# Mutating a nanobody against a Ferrimonas nickel transport protein

The target, a nickel transport protein from Ferrimonas: MITLKRFTVLASLALFSASALAHFPIMECWQSNDKVQCQAGWTDGGPAQNYPVTLYDYDDNQLAEQMTDAKSMVQFDKPDSDYYLLYDPSHETTIEVDGADVMLR

The starting nanobody, numbered sequentially along its chain: QVQLQESGGGLVQAGGSLRLSCAGSGRTDDIYFMAWFRQAPGKEREFVSSILWLSRRTVYRDSVKGRFTIARDNAANAVYLQMNSLKPEDTAVYYCAAQLVGEVDLYWGQGTQVTVSS

Predicted complex (target, then binder):
Amino acid sequence: MITLKRFTVLASLALFSASALAHFPIMECWQSNDKVQCQAGWTDGGPAQNYPVTLYDYDDNQLAEQMTDAKSMVQFDKPDSDYYLLYDPSHETTIEVDGADVMLR
Amino acid sequence: QVQLQESGGGLVQAGGSLRLSCAGSGRTDDIYFMAWFRQAPGKEREFVSSILWLSRRTVYRDSVKGRFTIARDNAANAVYLQMNSLKPEDTAVYYCAAQLVGEVDLYWGQGTQVTVSS
């Protein structure tokens, strides 16, 4: 059966070269008054809506969690302690923003 | 509104270098990030590199890492893309893009042609 051998070759090629078309998560955070605001996104320009962003202290206690809104944004009350934010929408690349690097806007 | 203007494209031999610039005007105080994309004839537009405006954190597509550098020009509301070790496969129209804080769409420049000959 000569024809069956051709099928297996075709199926292997198409697959999973992983369209690594630079669809990386990004997030920037800034302070405005007594709030910390973040905007999430993707490097291809797509919106990042309804993803969790989590606020931690330096003992790794979760202080708060908010979902990004229709504008890919999230807001927290600025804690009195040192803090960091995590954003992990793909479960492949985690974005961490240290509170020490959050600038006034 | 933000208006973006690319410059610095041209013809260069393989192994050569070019620097692209993108100047922004208008609501540049509200920039969230700027990025470079490229599109070769008959292909889809693809991401090249981005820079977050405040932190200056950068992302690169794998195929340009170590060869291309994106940076913010402090003296202007501009970014540049330094392209070194250019290859024929880097031939494309390069587009600058920006996203503003609180917006979900990108603003686009008109593009600049980069041609790398062997």

All structures and binding effects here are computed, not measured.

## Y32L and L106F

Hypothetically, would Y32L and L106F make this nanobody worse at binding the target or better?

Prediction: Better.

In CDR1, Leu32 keeps the tyrosine's packing against target Glu28 and Gln39, but gives up Ile26 and a hydrogen bond to the Gln39 backbone. In CDR3, the larger Phe106 reaches target Asp44 as well as Gly45. Covering more of that loop may help, though either mutation could be responsible. This variant becomes the reference, the design that subsequent mutations are made on and compared with.

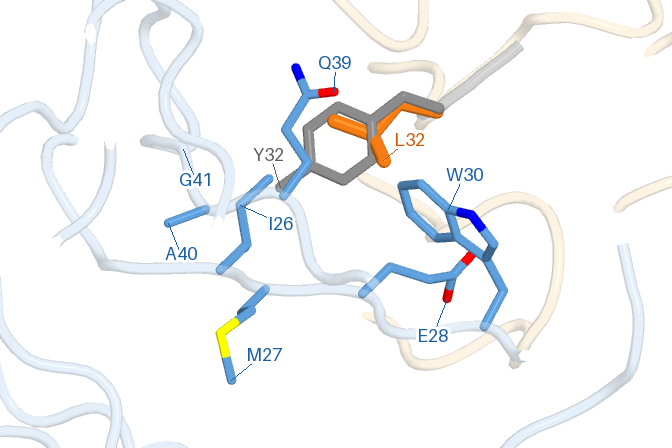
Y32L near target Ile26, Glu28 and Gln39, with the old side chain gray, the new one orange and target residues blue. These views use one predicted model apiece and draw its polar contacts as dashes; a bond that most other predictions lack is treated as absent in the text.

## D29E, I31V and V101L

In which direction do D29E, I31V and V101L push predicted binding?

Prediction: Downward, so the reference stays.

Binder Glu29 preserves a backbone hydrogen bond to target Arg105, while Val31 loses the one isoleucine makes. Leu101 rests against target Trp30, as valine does. A looser hold by CDR1 may outweigh contacts gained elsewhere.

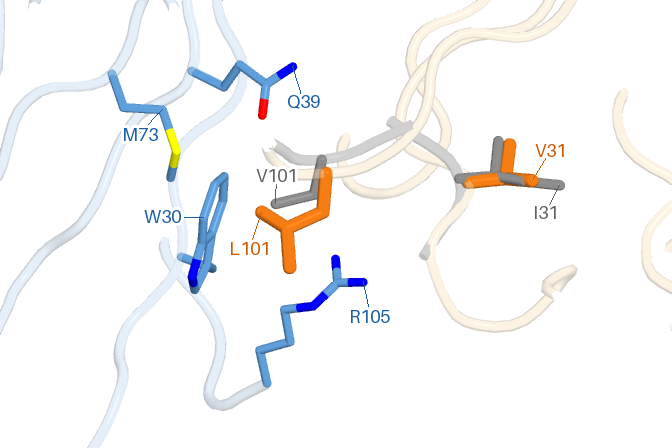
V101L and I31V with target Trp30, Gln39, Met73 and Arg105.

## F33G and L54Y

How does predicted affinity change with F33G and L54Y?

Prediction: It falls sharply.

Binder Tyr54 keeps leucine's contacts, adding packing with target Met103 and a hydrogen bond to Arg105. However, Gly33 has no side chain to replace the ring against target Ile26, and binder Leu52 and Val59 also lose packing. Glycine's flexibility or tyrosine's bulk may unsettle these neighbors.

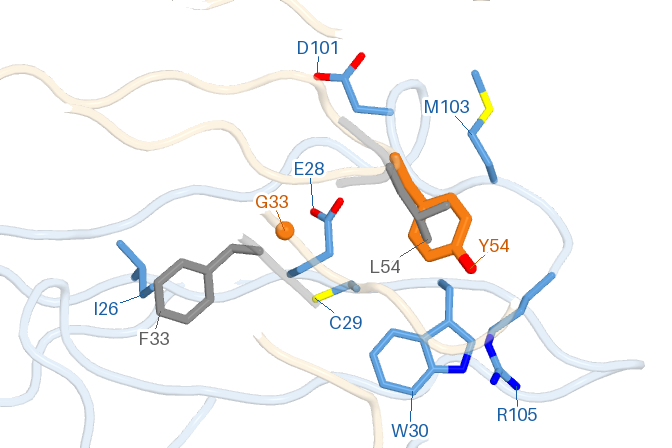
L54Y and F33G with target Ile26, Glu28, Met103 and Arg105.

## F33E, S55W and F106I

Would F33E, S55W and F106I be expected to make binding worse or better?

Prediction: Far worse.

The variant cannot be placed reliably on the target, so its contacts are unknown. In the reference, Phe33 meets target Ile26, Ser55 hydrogen-bonds to Glu28, and Phe106 covers Asp44 and Gly45. A charge beside a hydrophobic residue, or a bulky ring replacing serine, could disrupt this arrangement.

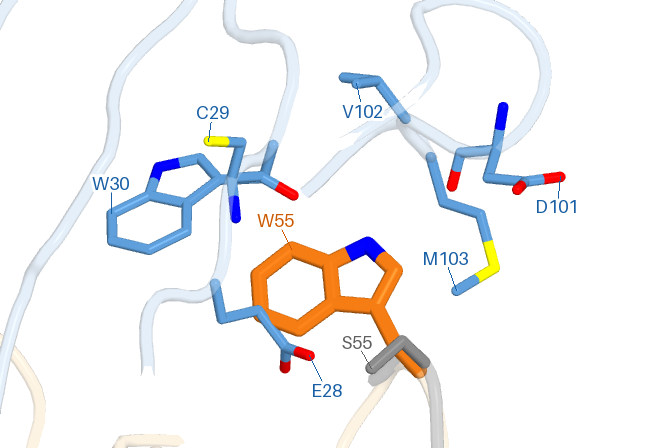
S55W near target Glu28 and Trp30, with the variant laid onto the reference pose.

## L100R and F106W

Which way do L100R and F106W move predicted binding?

Prediction: Steeply downward.

Binder Arg100, like leucine, only grazes target Gln39. Trp106 gains a hydrogen bond to the target's Gly45 backbone but leaves Asp44, while binder Leu52 and Val59 lose packing on Ile26 and Thr43, respectively. The larger side chains may shift how the nanobody sits.

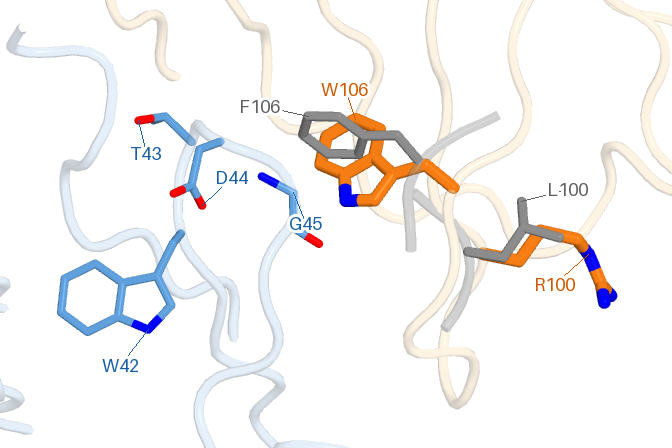
F106W and L100R with target Thr43, Asp44 and Gly45.

## F33L, L100S and V104I

What happens to predicted affinity with F33L, L100S and V104I?

Prediction: It rises.

Binder Ile104 keeps valine's contacts with target Pro47 and Lys71, and trades a backbone hydrogen bond with Gly46 for packing. Its extra carbon may fit these loops more snugly. Leu33 loosens contact with target Ile26, and Ser100 remains marginal at Gln39. The credit cannot be divided, and all three mutations enter the reference.

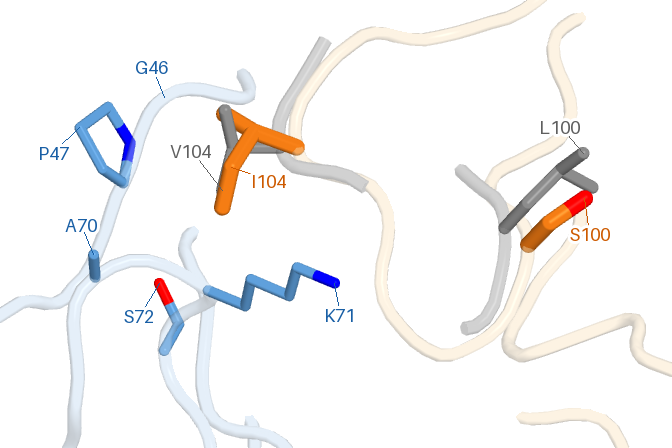
V104I and L100S with target Gly46, Pro47 and Lys71.

## L33K, S55R and R57H

Hypothetically, would L33K, S55R and R57H weaken binding or strengthen it?

Prediction: Weaken it greatly.

No trustworthy pose emerges. The reference uses Ser55 to hydrogen-bond with target Glu28, and Arg57 to reach the Glu96 backbone. Although arginine complements glutamate's charge, it may be too long for position 55, and the other mutations could also hurt.

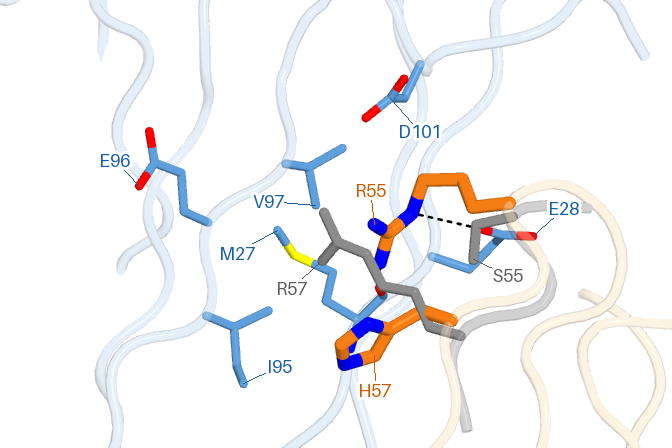
S55R and R57H with target Glu28, Ile95 and Glu96.

## G102Q and I104E

In which direction do G102Q and I104E push modelled binding?

Prediction: Strongly downward.

Binder Gln102 retains glycine's backbone hydrogen bond to target Gln39 and adds contact with Met73. Glu104 keeps target Pro47 but loses Gly46 and Lys71. Despite the nearby lysine, this spot may prefer hydrocarbon to a negative charge.

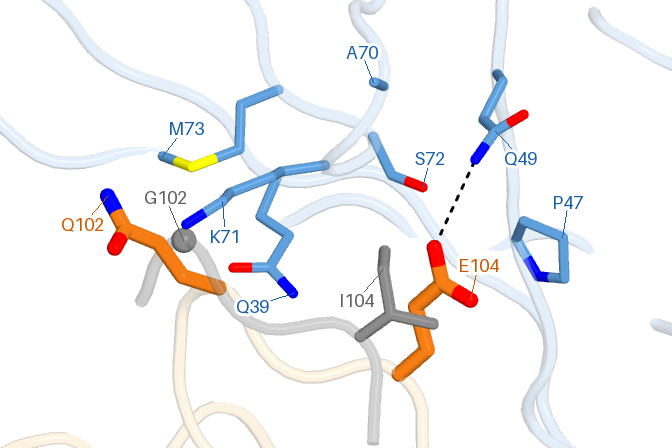
I104E and G102Q with target Gln39, Pro47, Lys71 and Met73.

## L32F and I104P

How does predicted affinity respond to L32F and I104P?

Prediction: It falls.

Binder Phe32 loses leucine's contact with target Trp30, and Pro104 keeps only Pro47 of isoleucine's partners. Hydrogen bonds from binder Trp53, Arg57 and Glu103 disappear, though Ser100 and Val101 gain contacts. Proline's constrained backbone may reshape CDR3.

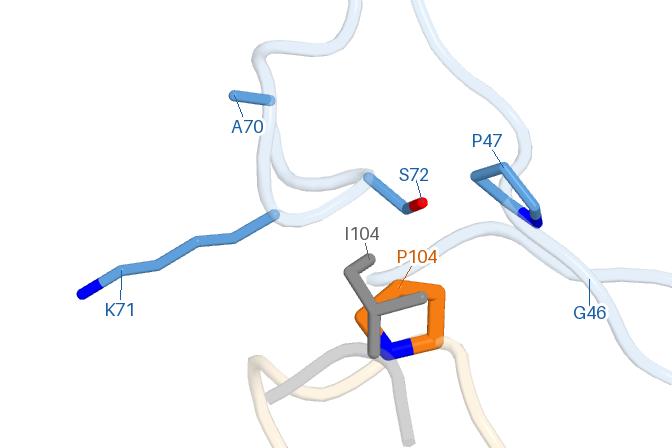
I104P beside target Gly46, Pro47 and Lys71.

## W53K, I104Q and F106Q

Would W53K, I104Q and F106Q leave predicted binding worse or better?

Prediction: Much worse.

Binder Gln104 hydrogen-bonds to the target backbone at Gly46 and Ala70, but loses isoleucine's packing on Lys71. Lys53 and Gln106 preserve contacts with target Glu28 and Gly45, respectively. Polar groups pay a price for leaving water, which the new bonds may not repay.

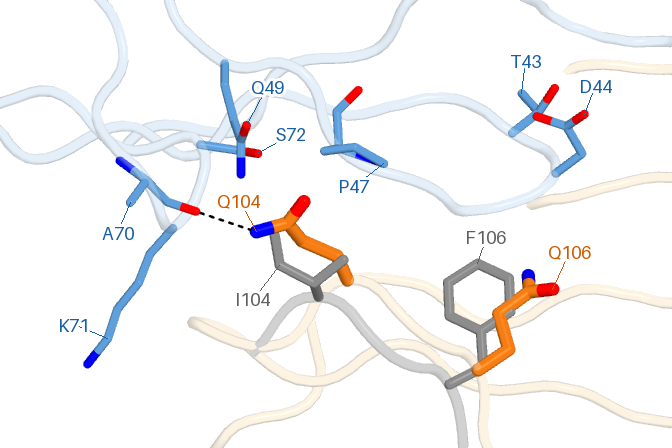
I104Q and F106Q with target Asp44, Pro47, Ala70 and Lys71.

## S50D and S100A

Where do S50D and S100A send predicted binding?

Prediction: Far downward.

Before and after, binder position 50 only brushes target Thr43, and position 100 does the same at Gln39. Asp50 also comes near target Ile26, an awkward neighbor for a charge, and binder Ile104 loses Lys71. These small changes do not readily explain so large a drop.

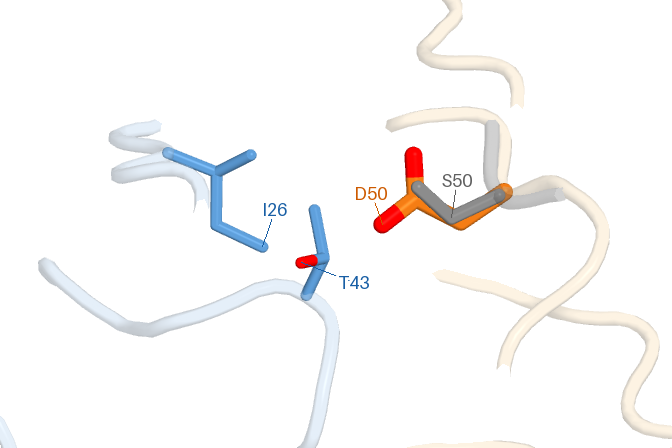
S50D beside target Ile26 and Thr43.

## G102S and E103S

What change in predicted affinity follows G102S and E103S?

Prediction: It drops steeply.

The modelled complex is too uncertain to read. In the reference, Gly102 and Glu103 both hydrogen-bond to target Gln39 through their backbones. Serine offers the same backbone groups, so the problem may be loop shape or the lost charge.

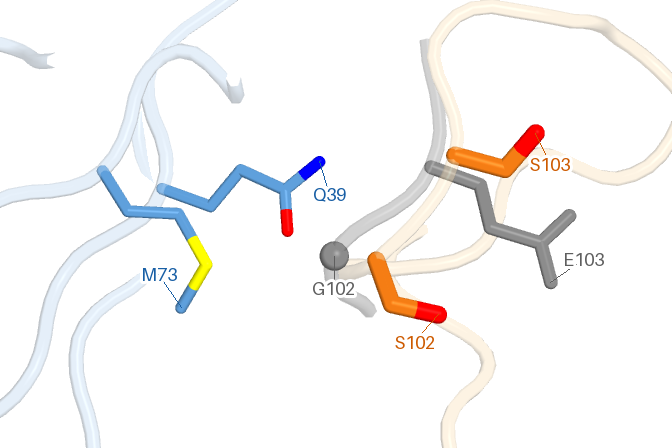
G102S and E103S near target Gln39 and Met73, with the variant superimposed on the reference pose.

## L52I and V101I

Hypothetically, would L52I and V101I make this a worse binder or a better one?

Prediction: A far worse one.

Binder Ile52 still meets target Glu28, and Ile101 adds Arg105 to valine's Trp30 contact. Yet binder Trp53 and Arg57 lose their hydrogen bonds, and Leu54 leaves Trp30. Isoleucine branches closer to the backbone than leucine, which may distort CDR2.

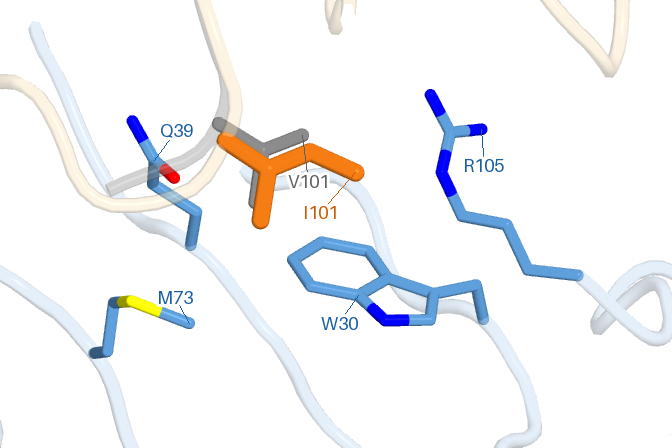
V101I with target Trp30, Met73 and Arg105.

## V59M, E103M and I104F

In which direction do V59M, E103M and I104F shift computed binding?

Prediction: Sharply downward.

Binder Met59 adds target Phe24 to its Thr43 contact, and binder Met103 keeps the backbone bond to Gln39. Phe104 retains isoleucine's partners and gains a backbone bond with target Gly46. The contacts leave this result unexplained.

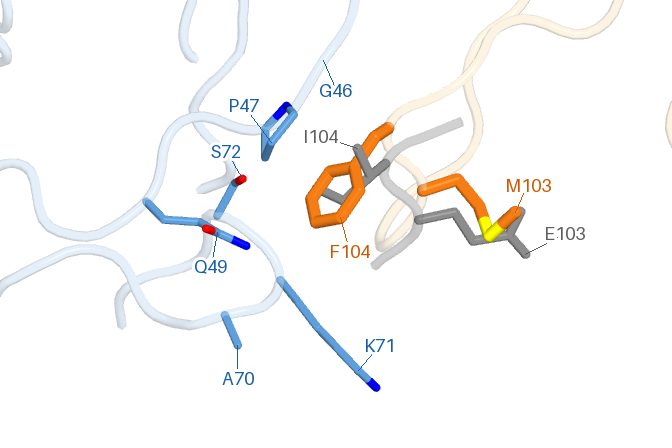
I104F and E103M with target Gly46, Pro47 and Lys71.

## D30P, I31L and L54V

How do D30P, I31L and L54V alter predicted affinity?

Prediction: It falls a long way.

Binder positions 30 and 31 remain at the fringe of target Arg105. The shorter Val54 keeps its backbone bond but packs against target Glu28 and Met103 instead of Trp30 and Arg105. Reduced reach, or proline stiffening CDR1, could be responsible.

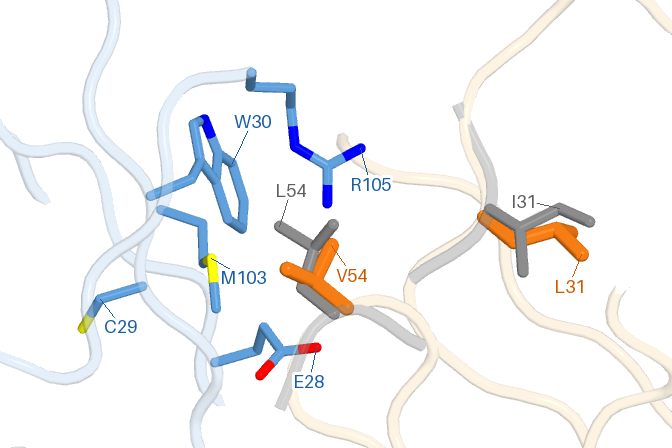
L54V and I31L with target Glu28, Trp30, Met103 and Arg105.

## L32A, R57L and V59I

Should we expect worse or better binding from L32A, R57L and V59I?

Prediction: Much worse.

Binder Ala32 lacks leucine's packing across target Glu28, Trp30 and Gln39, and Leu57 cannot supply arginine's hydrogen bond to the Glu96 backbone. Ile59 adds contact with target Ile26, apparently too little to compensate.

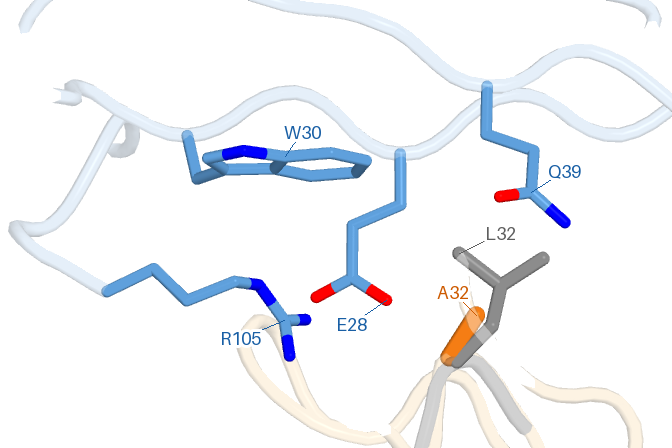
L32A beside target Glu28, Trp30 and Gln39.

## L54S, S55N and E103K

What do L54S, S55N and E103K do to predicted affinity?

Prediction: It falls sharply.

There is no dependable pose to inspect. The mutations remove the leucine lying against target Trp30 and Arg105, replace the serine bonded to Glu28, and reverse a CDR3 charge. Any of these might destabilize the interface.

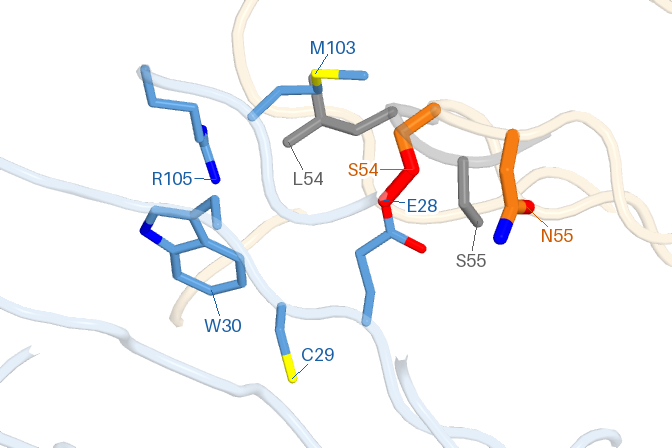
L54S and S55N with target Glu28, Trp30 and Arg105.

## Y32L, F33L, L100S, V104I and L106F together

The best design carries these five mutations and has a confidently modelled interface, with predicted binding far better than the starting nanobody's.

Its sequence: QVQLQESGGGLVQAGGSLRLSCAGSGRTDDILLMAWFRQAPGKEREFVSSILWLSRRTVYRDSVKGRFTIARDNAANAVYLQMNSLKPEDTAVYYCAAQSVGEIDFYWGQGTQVTVSS

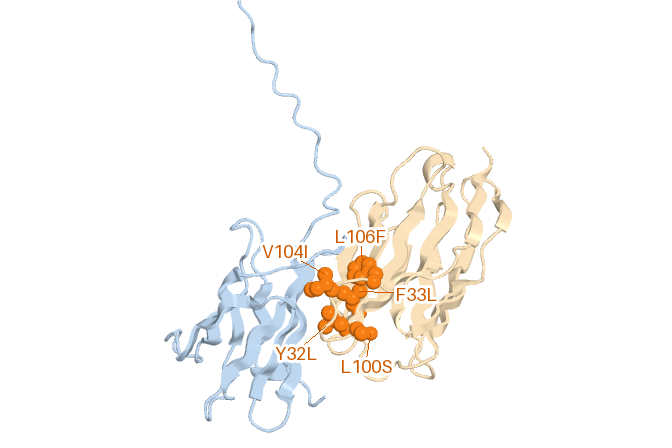
The final complex, with the target pale blue, the binder pale orange and mutated side chains as orange spheres.

## What this target wants

The predictions favor hydrogen bonds to the target's strands, surrounded by hydrophobic packing. Target Glu28 engages the backbone of binder residues 53 to 55 and the small Ser55 side chain. Target Gln39 engages the backbone of Gly102 and Glu103, while binder Arg57 reaches the Glu96 backbone.

Around target Trp30, they favor medium-sized aliphatic side chains: binder Leu32, Leu54 and Val101. Along the target's loops, binder Ile104 suits Gly46, Pro47 and Lys71, while Phe37, Phe47, Val59 and Phe106 cover Thr43 to Gly45.

The predictions argue against enlarging binder Ser55, replacing Gly102, shrinking Leu54, or putting charge at position 33 or polar groups at 104. These mutations all come in combinations, so each warning is an inference. Extra contacts alone are a poor guide, and preserving the existing hydrogen bonds and close packing looks the safer course.